Target, a Microbacterium response regulator transcription factor (possibly just one domain): MGASSPMIAVVIDDDAAERSSVIEVLARAGLAVHSVSPATAVESVRRYSPVVTVLSIDIPDIPDTDGFEIARRIRAESATYLVVLSTRSAQSDVILGYQSGADCYMTKPLRPLELRARVEAMLRRARRS

Starting minibinder: MNKISFFNALLDLVTLGFDINEETLEEYLGLEDQAGIDEEDLEDIKEDVDEDKEEEEESGFEPEALEQMREVIEILIEKLKERQ

Structure prediction before any mutation:
Amino acid sequence: MGASSPMIAVVIDDDAAERSSVIEVLARAGLAVHSVSPATAVESVRRYSPVVTVLSIDIPDIPDTDGFEIARRIRAESATYLVVLSTRSAQSDVILGYQSGADCYMTKPLRPLELRARVEAMLRRARRS
Amino acid sequence: MNKISFFNALLDLVTLGFDINEETLEEYLGLEDQAGIDEEDLEDIKEDVDEDKEEEEESGFEPEALEQMREVIEILIEKLKERQ
Repeated sequence: MGASSPMIAVVIDDDAAERSSVIEVLARAGLAVHSVSPATAVESVRRYSPVVTVLSIDIPDIPDTDGFEIARRIRAESATYLVVLSTRSAQSDVILGYQSGADCYMTKPLRPLELRARVEAMLRRARRS
Repeated sequence: MNKISFFNALLDLVTLGFDINEETLEEYLGLEDQAGIDEEDLEDIKEDVDEDKEEEEESGFEPEALEQMREVIEILIEKLKERQ
């Protein structure tokens, strides 16, 4: 058992199966995972200071709520490695994701091996610095 | 934009089938307007790509995508050298 506390990940995803897949990927990377609601996403990132945040922007609670706005708010307060998950695959949507502060934009359906690859690559590079 | 997001944006470009041309690269990746991505940064990103290629299956990235990324990075490095 390691003597130090693990690094933290935050997950914001309303789809239960997708959320479970994301949690499994992040836990296998050695991260302590907190799953939170969209309403508490920004507060939770502030509180937990996660190294990785996975945000599904396909949030159905409020029809005109801009999921990219949540990403912008998270980026305004945190340098977290921000992964945006989205059903939106148009070039303009992908560009908007990166402009909103995403470090990684992944289209749905979730590809767990790709998420793992991107997260582990980030962790490798963070450990070297 | 930082080196990590540049790597991922480039990976998206090569895997999602977007047109790869000078204007698209500049608009999509924001290269011309980014003060933080210079020739040294591009060399660092190329090294990260090469490391992932060396790891093969363990990297989890498609070999063909990594090769395309490397080729695009080489083009960008060459263009930056011409600006000197």

The site combined a helical stretch of the target bearing Gln91, Val94, Ile95, Tyr98 and Gln99, a strand and loop surface around Tyr81, Asp103 and Cys104, and a basic helix bearing Arg118, Arg124, Arg125 and Arg128. All structures and outcomes here came from prediction rather than measurement, so real binding may differ.

The first step, D52V, was predicted to impair binding severely. Asp52, in the binder's third helix, had formed salt bridges with the target's Arg124 and Arg125. Valine has no charge to offer them, which probably explains why no reliable complex emerged.

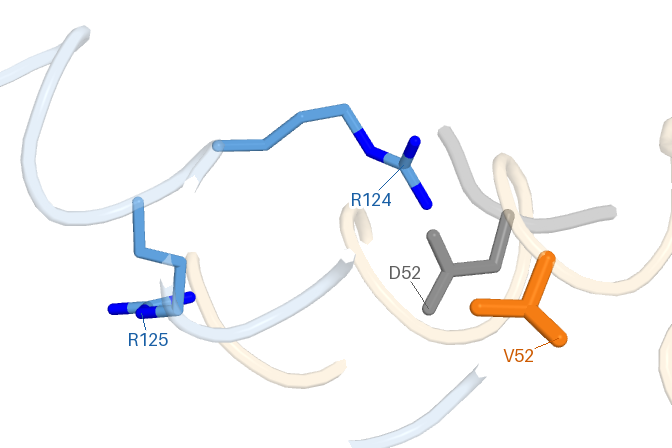
D52V beside target Arg124 and Arg125, with the old side chain gray, the new one orange and target residues blue. Dashes in these pictures mark polar contacts in a single prediction; a bond that most other predictions lack is treated as absent in the text.

Pairing D12T with Y28L left predicted affinity about the same, and neither was kept. In the binder's first helix, Thr12 gave up aspartate's salt bridge to target Arg118 but still hydrogen-bonded to Tyr98, and it added contacts with Val94 and the Tyr105 backbone. In the second helix, Leu28 lost tyrosine's contact with target Val94 and Ile95. Gains and losses may have cancelled.

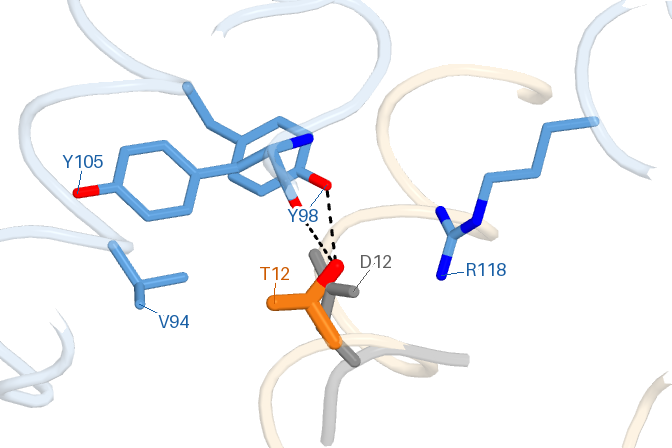
D12T with target Val94, Tyr98, Tyr105 and Arg118.

N2R also made no appreciable difference to predicted binding and was dropped. Asn2, at the start of the binder's first helix, had only grazed target Asp103. Arginine formed a salt bridge there, lay against Tyr81 and hydrogen-bonded to the backbone of Ala79 and Thr80. However, it also approached the target's Arg75, and repulsion may have offset those gains.

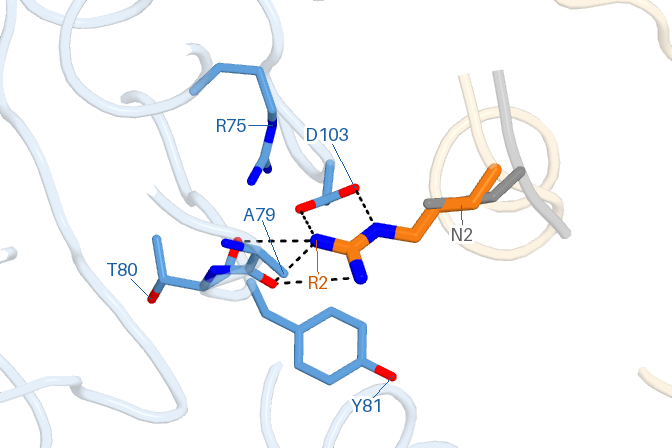
N2R with target Arg75, Ala79, Thr80, Tyr81 and Asp103.

With D12Y, predicted affinity was far lower. The binder's Asp12 had engaged target Tyr98 and Arg118, whereas the tyrosine variant could not be placed with confidence. A bulky ring plausibly did not fit where the short threonine had.

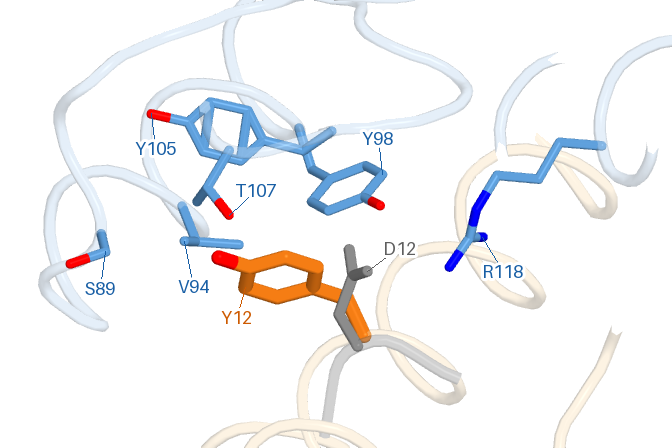
D12Y amid target residues including Val94, Tyr98 and Arg118.

S5A was predicted to improve binding and became the running best. Both serine and alanine rested against target Asp103 from the binder's first helix, so that contact did not explain the gain. Alanine favors helices more than serine does and may have steadied this one.

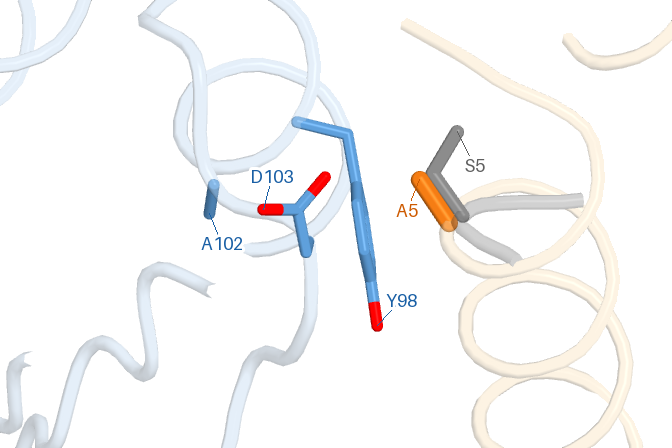
S5A near target Tyr98, Ala102 and Asp103.

Next door, I4K lowered predicted affinity and was set aside. In the running best, the binder's Ile4 nestled against target Tyr81, Met122 and Arg125, but lysine kept only Tyr81. A positive charge was probably a poor match for a largely nonpolar patch bordered by arginine.

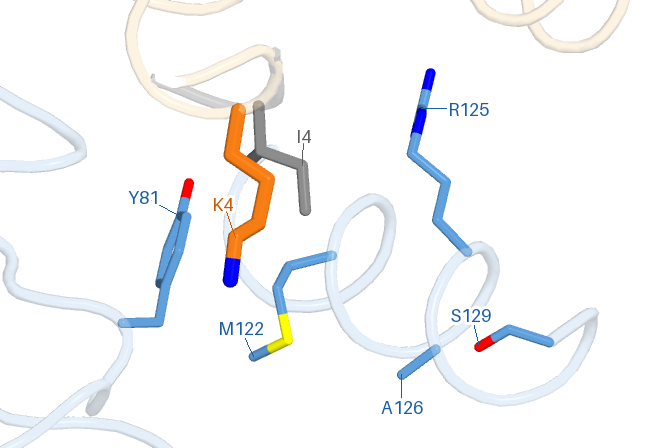
I4K with target residues including Tyr81, Met122 and Arg125.

F18H together with Y28L was predicted to weaken binding greatly. Phe18, in the loop after the binder's first helix, had covered target Ala90, Gln91 and Val94, while the smaller, more polar histidine merely brushed Gln91. Leu28 lost tyrosine's contact with target Ile95. The earlier tolerance of Y28L cast suspicion on His18, although neither replacement was tested alone.

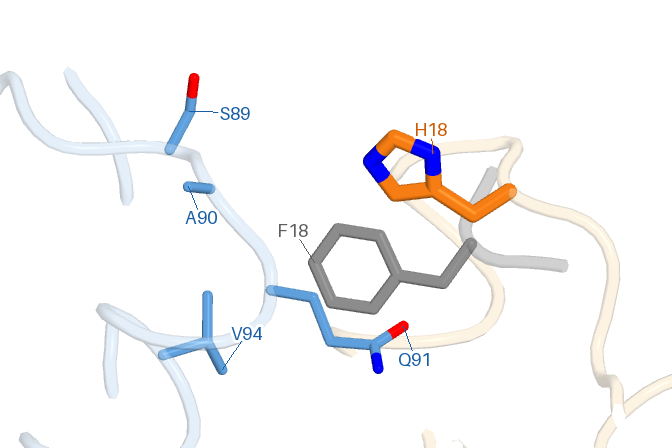
F18H with target Ser89, Ala90, Gln91 and Val94.

Predicted affinity also fell sharply with N8D plus Q34H, which yielded no dependable binding arrangement. Asn8, in the binder's first helix, had touched target Tyr98 and Cys104 and hydrogen-bonded to Tyr81 and the Asp103 backbone. Gln34, in the second helix, had leaned on target Gln99. Aspartate lacks asparagine's donor group and would put a negative charge near Asp103, a plausible cause that this pair could not isolate.

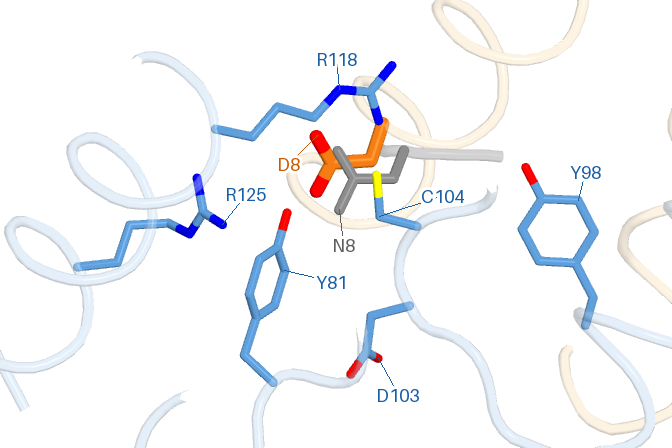
N8D amid target residues including Tyr81, Tyr98, Asp103 and Cys104.

Q34H on its own was predicted to impair binding and was not kept. The binder's His34 lost glutamine's contact with target Gln99, and contacts from binder Asp12, Leu16 and Phe18 slipped too. The drop was smaller than for the pair, suggesting that N8D had added harm of its own.

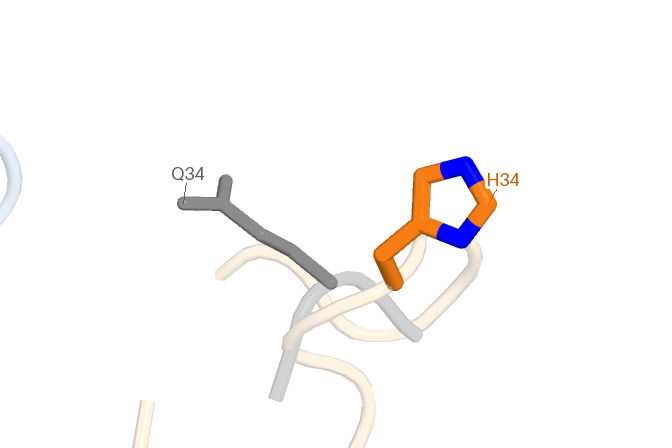
Q34H, with the old binder laid onto the new pose and no target residue close enough to draw.

The D12L step gave a much lower predicted affinity and no trustworthy complex. Leucine might have suited target Val94, but its side chain could reproduce neither the hydrogen bond from binder Asp12 to Tyr98 nor the salt bridge to Arg118. Nonpolar contact alone seemed insufficient here.

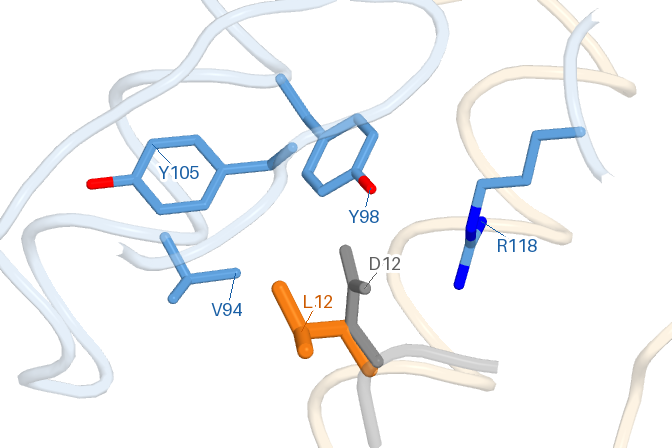
D12L with target Val94, Tyr98, Tyr105 and Arg118.

D48A was likewise predicted to impair binding heavily, leaving the binder's placement uncertain. From the third helix, Asp48 had paired with target Arg125 and Arg128. As with D52V, removing a carboxylate that faced this arginine cluster was the likely cause.

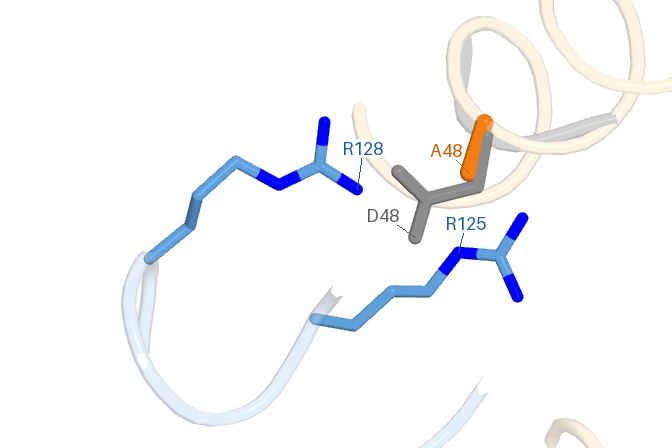
D48A laid onto the earlier design's pose, beside target Arg125 and Arg128.

Predicted affinity was higher with A35L, which joined S5A in the running best. Neither residue at this position in the binder's second helix made lasting contact with the target, and binder Leu31 actually lost its contact with target Ile95. The interface offered no explanation, though better packing within the binder was possible.

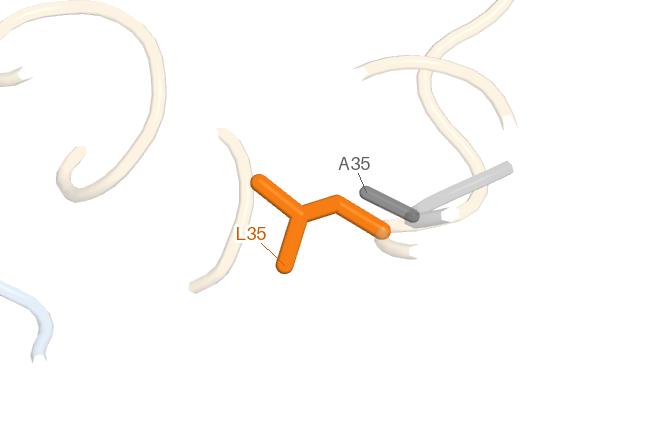
A35L, with no target residue close enough to draw.

M1S combined with F18W was predicted to improve binding further, and both were carried forward. At the binder's N-terminus, Ser1 only skimmed target Tyr81 and Asp103, much as methionine had skimmed Asp103. Trp18 retained phenylalanine's contacts with target Gln91 and Val94 but not Ala90. Its broader ring may have covered that surface better, but the credit could not be divided between the replacements.

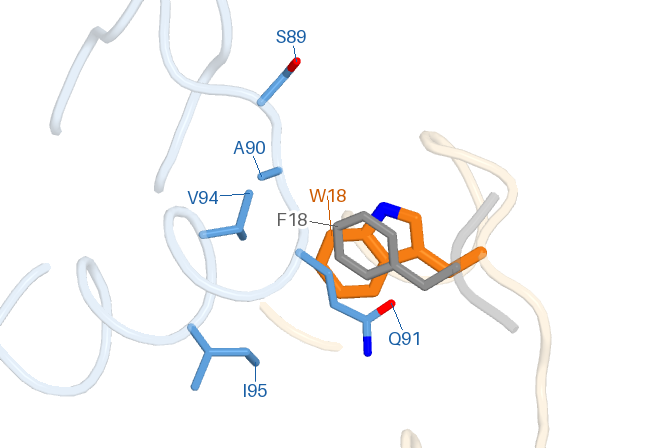
F18W with target residues including Gln91, Val94 and Ile95.

For I4F, predicted affinity was lower, so isoleucine stayed. Phenylalanine kept the contacts with target Tyr81, Met122 and Arg125 and added Asp103. Elsewhere, though, binder Asn8 lost target Cys104, Leu11 lost Arg118, and Asp48 lost its backbone hydrogen bond to Arg125. The larger ring may have nudged its neighbors out of place.

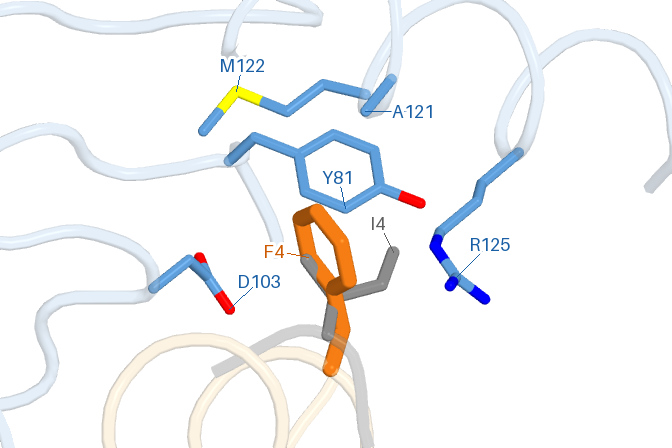
I4F with target Tyr81, Asp103, Ala121, Met122 and Arg125.

D12S brought a large drop in predicted affinity. The binder's Ser12 still hydrogen-bonded to target Tyr98 but lost the Arg118 salt bridge and the close fit against Val94 and Tyr98, while other first-helix contacts loosened. Threonine had also lacked the salt bridge, but its extra methyl group and its contacts with Val94 and Tyr105 may have compensated, albeit in a different background.

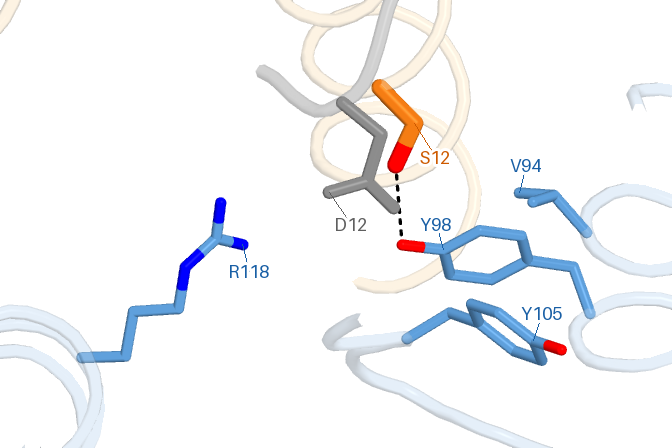
D12S with target Val94, Tyr98, Tyr105 and Arg118.

Tried on the updated running best, Q34H left predicted binding essentially unchanged and was not adopted. This time the binder's histidine matched glutamine, touching target Gln99 and hydrogen-bonding to its backbone. The cost of this replacement evidently depended on the surrounding design.

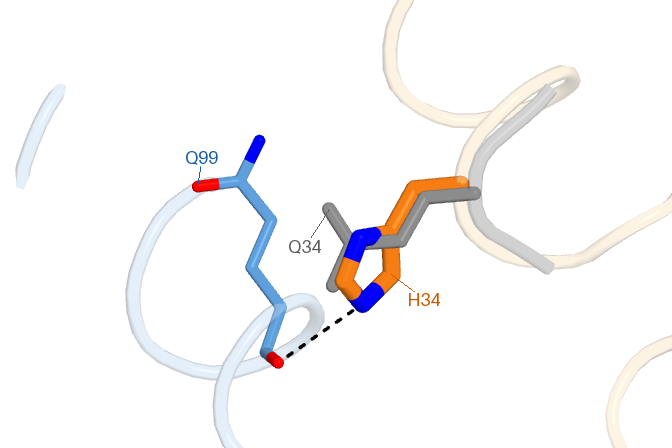
Q34H beside target Gln99.

The best design overall carried M1S, S5A, F18W and A35L, and was predicted to bind far better than the start, with a confidently modelled interface.

Final sequence: SNKIAFFNALLDLVTLGWDINEETLEEYLGLEDQLGIDEEDLEDIKEDVDEDKEEEEESGFEPEALEQMREVIEILIEKLKERQ

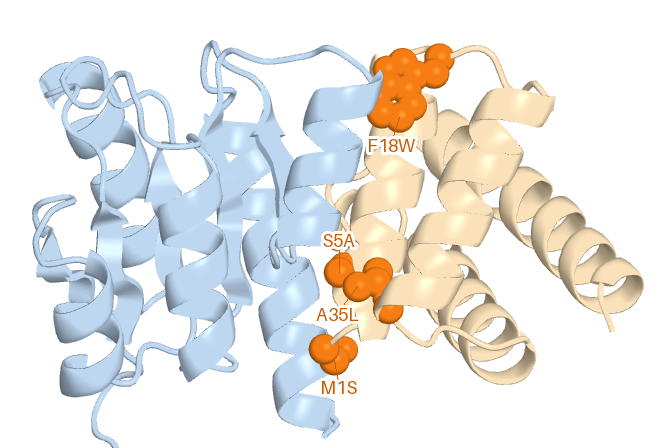
The final complex, with the target pale blue, the binder pale orange and side chains differing from the start as orange spheres.

For this target, the predictions favored acidic side chains at binder positions 48 and 52, facing the Arg124, Arg125 and Arg128 cluster. In the binder's first helix, they favored a moderately sized hydrophobe such as Ile4 against target Tyr81 and Met122, alanine at position 5, and the neutral amide of Asn8 by the Asp103 backbone. Position 12 did best with a short residue that both hydrogen-bonded to target Tyr98 and fitted against Val94, meaning aspartate or possibly threonine. A large aromatic at binder position 18 suited target Gln91 and Val94, and leucine was preferred at 35 despite lying off the interface.

The predictions argued against neutralizing binder Asp48 or Asp52, putting lysine or phenylalanine at 4, and using tyrosine, leucine or serine at 12. Less directly, they disfavored aspartate at 8 and histidine at 18, while histidine at 34 was at best neutral.